Student: An arginine sits on a target loop, near a helix rich in alanine. The protein is a Streptomyces member of the RidA family.

Target sequence: MTEKITRINPDQLHHTPGYHHVTVVEAGRTAHLAGQCPLDRNGDLVGPGSFEEQTDQVVANASVALAAVSAQPHHVVRSVIYVRSDDRDVLGATWDRLTNSAIGPAFTTASTLLGVTQLGFSGQLVELDLTVALPD

Starting binder: SNYLSKEQLAKVLKAVGENFVELYQKAKAESEEDLDNVIEAFILFVRVSSGHLSVDDFTDEQVETIEKVAEKFGL

How do they meet?

Tutor: The binder's first helix lays F20, V21, Y24 and Q25 around target A67. Its second helix and following loop reach target S63, D56 and R97, while binder D36 pairs with that arginine, R41. Every structure and binding outcome here is computed, not measured.

Student: Each trial alters the incumbent, the best binder so far. Is V46R/H52N predicted to bind more strongly?

Tutor: No, more weakly. Binder V46 rests against target D56, and binder H52 hydrogen-bonds to target D56 and R97. The variant has no reliable pose, so either change could be responsible.

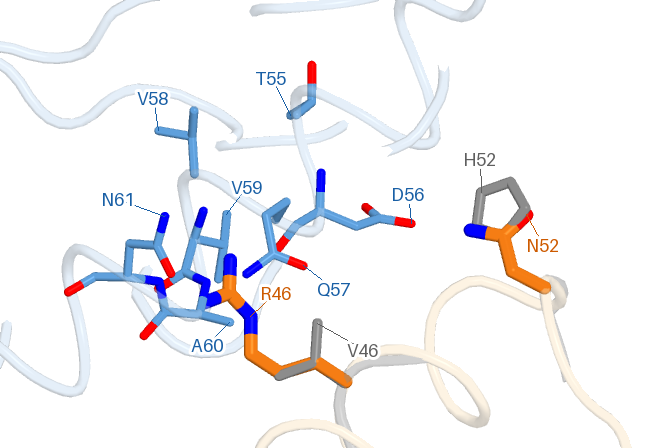
V46R/H52N overlaid on the earlier pose near target D56, V59 and A60, with old side chains gray, new ones orange and target residues blue. Each close-up shows one of several predicted models, with close polar atoms joined by dashes; the discussion ignores those that don't recur across predictions.

Student: What does F20Y/D36Y do to target engagement?

Tutor: It probably weakens it. The model cannot place this variant confidently. A hydroxyl may suit binder F20's niche against target S63, V64 and A67 poorly, and tyrosine cannot keep D36's salt bridge.

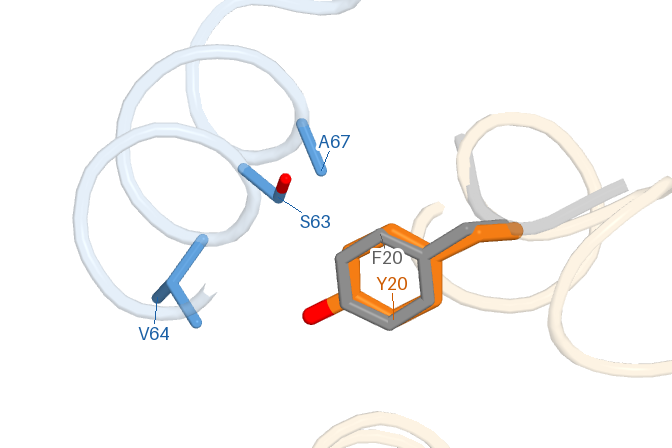
F20Y beside target S63, V64 and A67.

Student: Does V21Q/F42I make the binder less effective?

Tutor: Yes, by prediction. Binder V21 touches target A67, S70 and Q72, and binder F42 touches target S63. One becomes polar and the other loses its ring, but with the docking uncertain, their effects are inseparable.

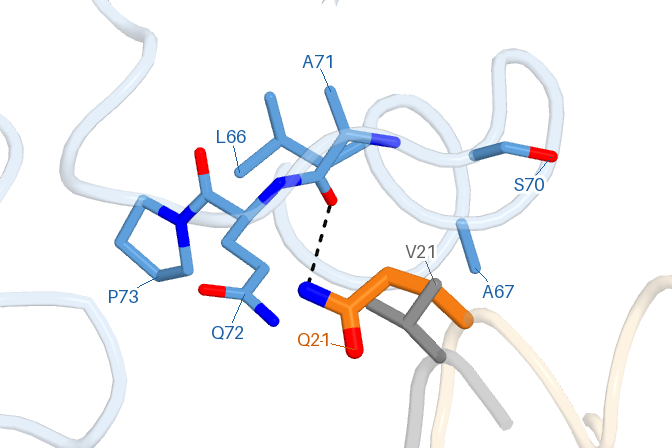
V21Q near target A67, S70 and Q72.

Student: Where does F20H/Q25N land relative to the incumbent?

Tutor: Below it in the predictions, with no dependable pose. Histidine makes binder position 20 more polar. Asparagine may be too short for Q25's hydrogen bonds to target S70 and the backbone of A67.

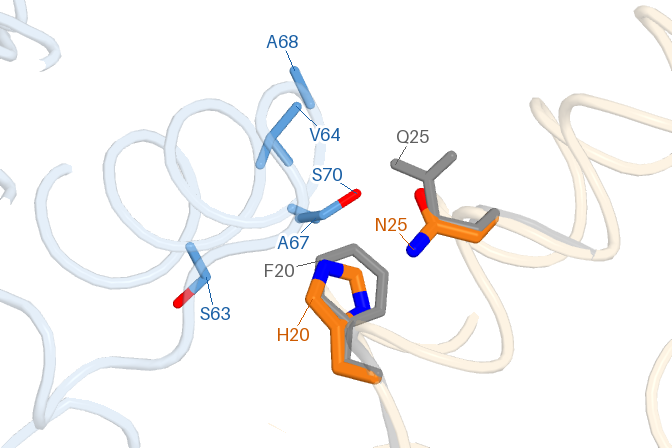
F20H/Q25N overlaid on the earlier pose beside target S63, V64, A67 and S70.

Student: Does Q25H/F42M leave binding unchanged?

Tutor: No, predicted binding goes up, and this becomes the incumbent. Binder H25 keeps both of glutamine's hydrogen bonds, while M42 only grazes target S63 and A102. Binder V46 gains target V59 and A60, and binder H52 bonds to target E53, though contacts with target Q72, E52 and the S50 backbone bond to target R97 go. Flexible methionine may let the helix settle differently, but this pair cannot assign credit.

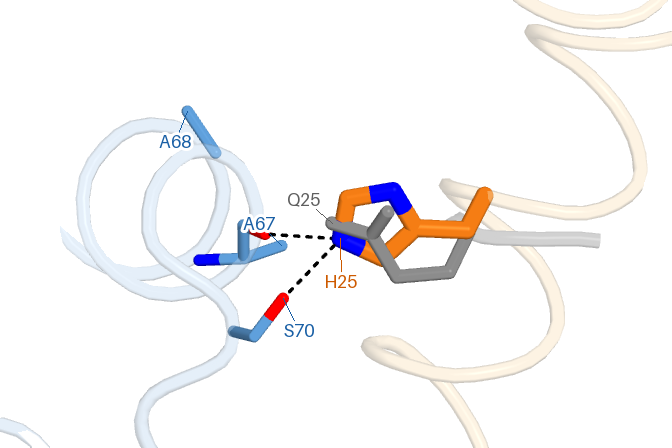
Q25H beside target A67, A68 and S70.

Student: True or false: reverting with M42F binds less tightly than the incumbent.

Tutor: True, as modelled. The binder's ring contacts target A60 and S63, but its neighbor V46 loses A60. This isolates methionine as the better choice alongside H25, perhaps because it leaves room for the valine.

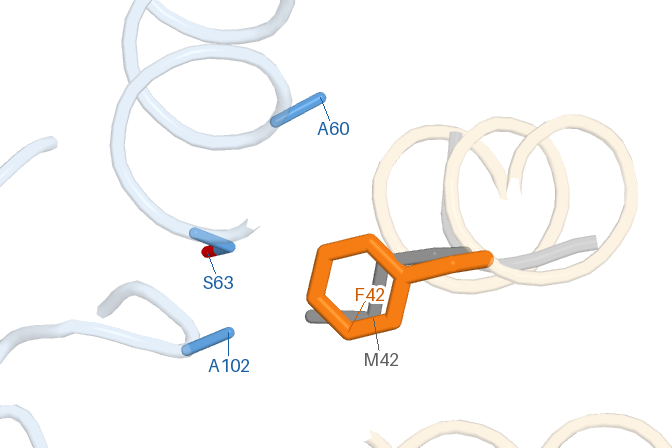
M42F near target A60, S63 and A102.

Student: Is V21Q/S50T a stronger binder?

Tutor: No, it is predicted to be far weaker, and its placement is unresolved. Glutamine replaces binder V21's nonpolar contact with target A67 and S70. Threonine keeps a hydroxyl, but its methyl might crowd binder S50's hydrogen bonds to target D56 and R97.

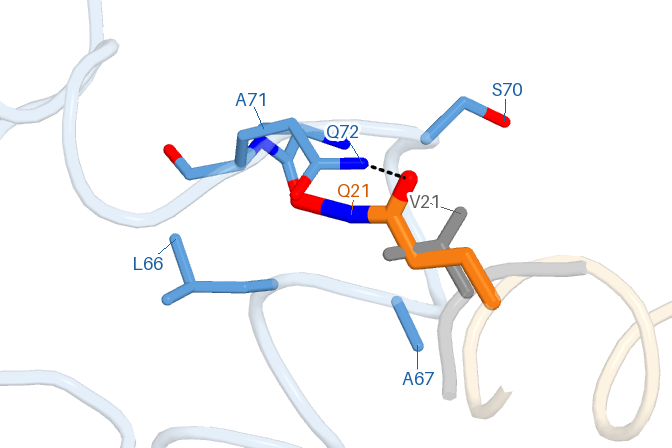
V21Q near target L66, A67 and S70.

Student: What do you predict for S50W?

Tutor: Probably much weaker engagement. No convincing complex emerges. Tryptophan removes the binder hydroxyl serving target D56 and R97 and is probably too bulky for that polar spot.

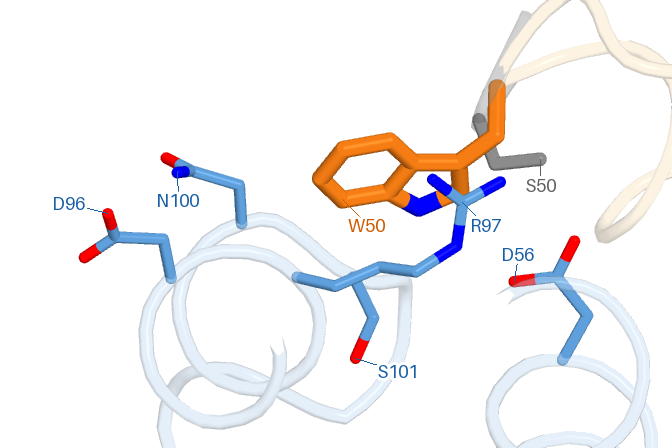
S50W near target D56, R97 and N100.

Student: Does I43T render the binder less effective?

Tutor: No, it is computed to be more effective and becomes the incumbent. Binder I43 only brushes target Q57 and A60, whereas T43 sits against A60, and binder M42 now meets target S63 more fully. The smaller side chain may allow a closer approach.

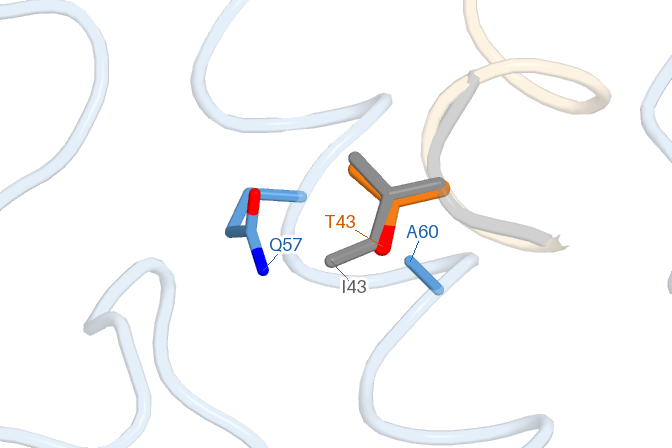
I43T beside target Q57 and A60.

Student: Where does E32Y/D36L land?

Tutor: Below the incumbent in predicted binding. Binder E32 has no lasting target contact, while Y32 hydrogen-bonds to target R41. Binder L36 leans on that arginine but loses the salt bridge. The new contacts apparently fail to replace the charge pairing, though neither change is isolated.

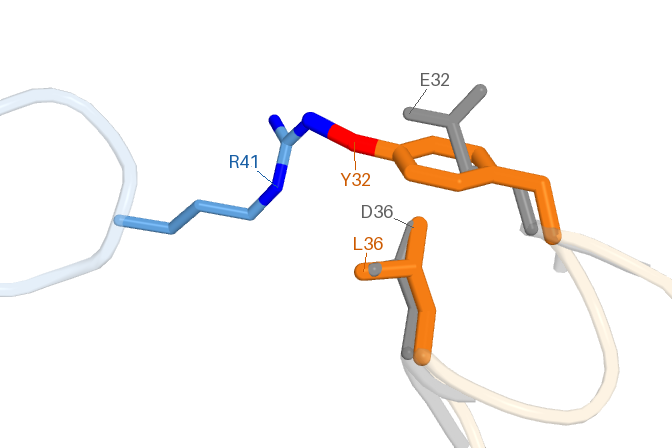
E32Y/D36L around target R41.

Student: Does Y24F/M42E leave binding as it is?

Tutor: No, modelled binding goes down. Binder F24 covers target A67 and A68 as tyrosine does, and binder E42 adds a hydrogen bond to target S63. Partly burying a charge could cost more than that bond returns, but the missing tyrosine hydroxyl might matter too.

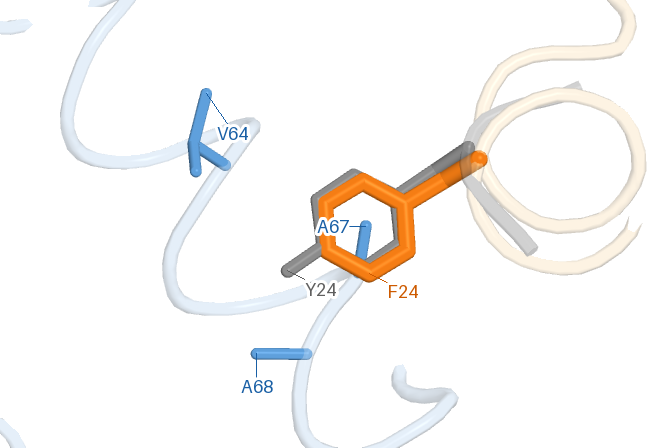
Y24F beside target V64, A67 and A68.

Student: True or false: V46L/H52F binds less tightly.

Tutor: True, much less tightly by prediction, with no trustworthy pose. Leucine may overfill binder V46's place against target D56, V59 and A60. Phenylalanine cannot make binder H52's hydrogen bond to target E53.

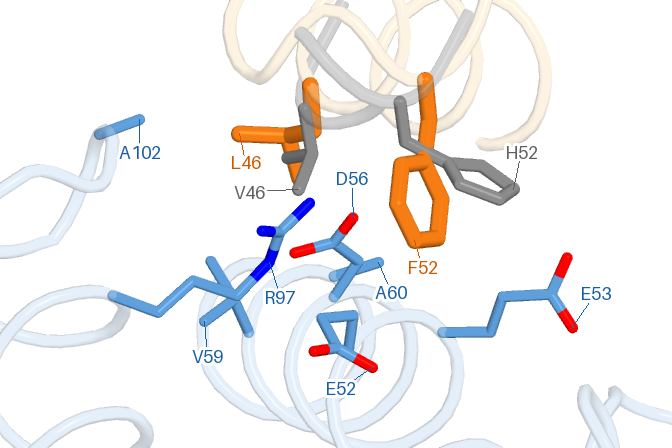
V46L/H52F near target E53, D56, V59 and A60.

Student: Is D36N/V46L stronger?

Tutor: No, it is expected to be far weaker, and its binding mode is unclear. Asparagine removes the binder charge facing target R41. Leucine at binder position 46 appears in both large declines just seen, which makes it suspect, but it never appears alone.

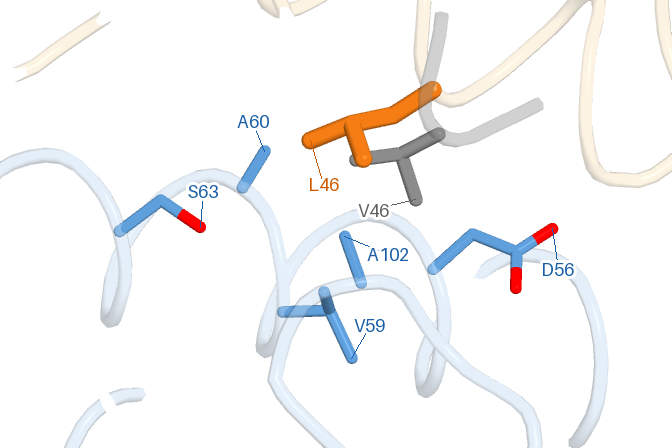
V46L near target D56, V59 and A60.

Student: What is the consequence of H52S?

Tutor: Probably stronger engagement, so it becomes the incumbent. This binder loop position trades histidine's contact with target E53 for a hydrogen bond to target D56. A compact hydroxyl seems to suit the aspartate, which binder S50 also engages.

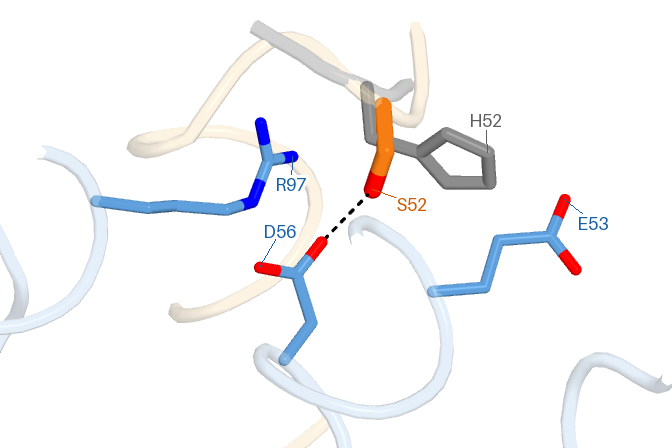
H52S near target E53, D56 and R97.

Student: Does F45L/V46Q make it less effective?

Tutor: Yes, much less in the predictions, which settle on no firm arrangement. Binder F45 only skims target A102, though it may support the binder's own fold. Glutamine puts a longer, polar group where binder V46 meets target V59 and A60.

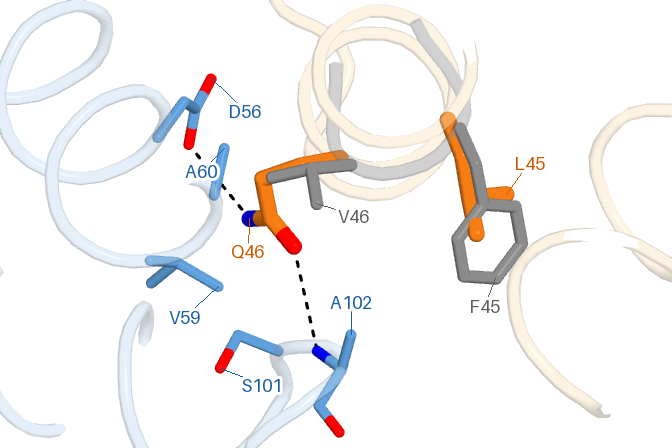
F45L/V46Q near target D56, V59, A60 and A102.

Student: Where does K26L land?

Tutor: On par in predicted binding, so the incumbent stays. Neither residue at this position in the binder's first helix holds a contact with the target.

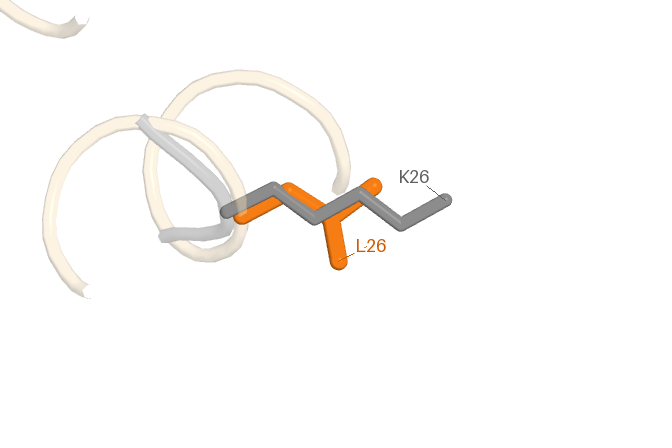
K26L, with no target residue close enough to draw.

Student: Does S50R leave binding unchanged?

Tutor: No, computed binding falls sharply. Binder R50 touches target D56 and N100 and makes a backbone hydrogen bond to target R97, but serine's bond to D56 is gone. Its positive charge also lies near R97, so repulsion probably adds to the cost of bulk.

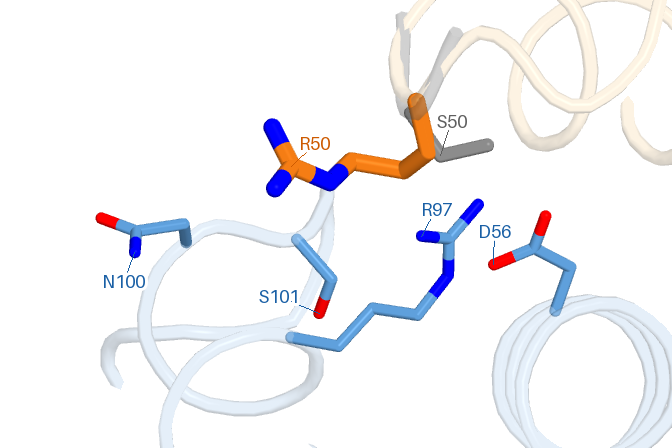
S50R near target D56, R97 and N100.

Student: True or false: D34A binds less tightly.

Tutor: False; predicted binding is roughly equal, and the incumbent stays. Unlike nearby D36, binder position 34 has no steady target partner as either aspartate or alanine.

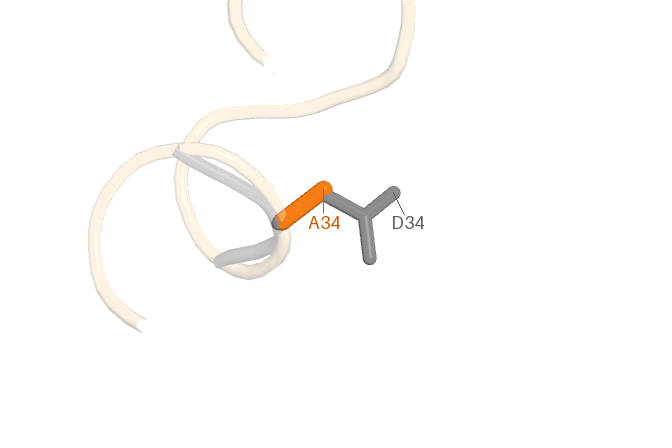
D34A, with no target residue near enough to show.

Student: Which design comes out best overall?

Tutor: The one carrying Q25H/F42M/I43T/H52S. It is predicted to bind far better than the start, with a confidently modelled interface.

Final binder: SNYLSKEQLAKVLKAVGENFVELYHKAKAESEEDLDNVIEAMTLFVRVSSGSLSVDDFTDEQVETIEKVAEKFGL

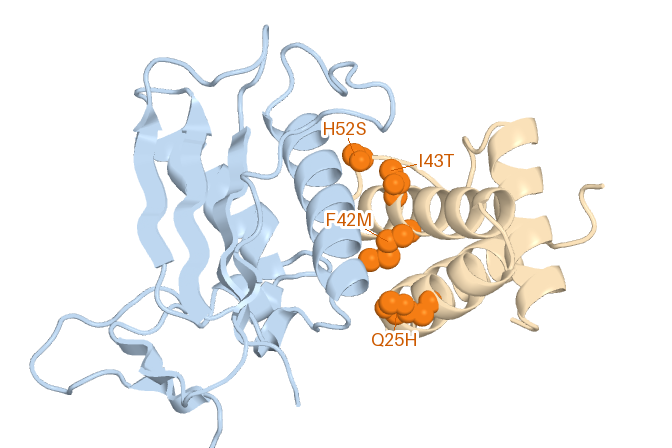
The final complex, with the target pale blue, the binder pale orange and side chains that differ from the start as orange spheres.

Student: So what does this target want?

Tutor: The predictions favor nonpolar surfaces against its alanine-rich helix, with polar contacts at the edges. Binder F20, V21, Y24 and I39 cover the stretch from target S63 to S70, while binder H25 hydrogen-bonds to target A67's backbone and S70. Around target V59, A60 and S63, modest side chains fare best: flexible M42, small T43 and compact V46 on the binder.

The models also favor keeping binder D36's negative charge opposite target R41, and small hydroxyls at binder S50 and S52 for target D56. S50 also reaches target R97, and binder R47 bonds to target Q57.

Avoid bulk or positive charge at binder position 50 and phenylalanine at 42. Enlarging V46 or neutralizing D36 also looks unfavorable, though that evidence comes only from paired changes.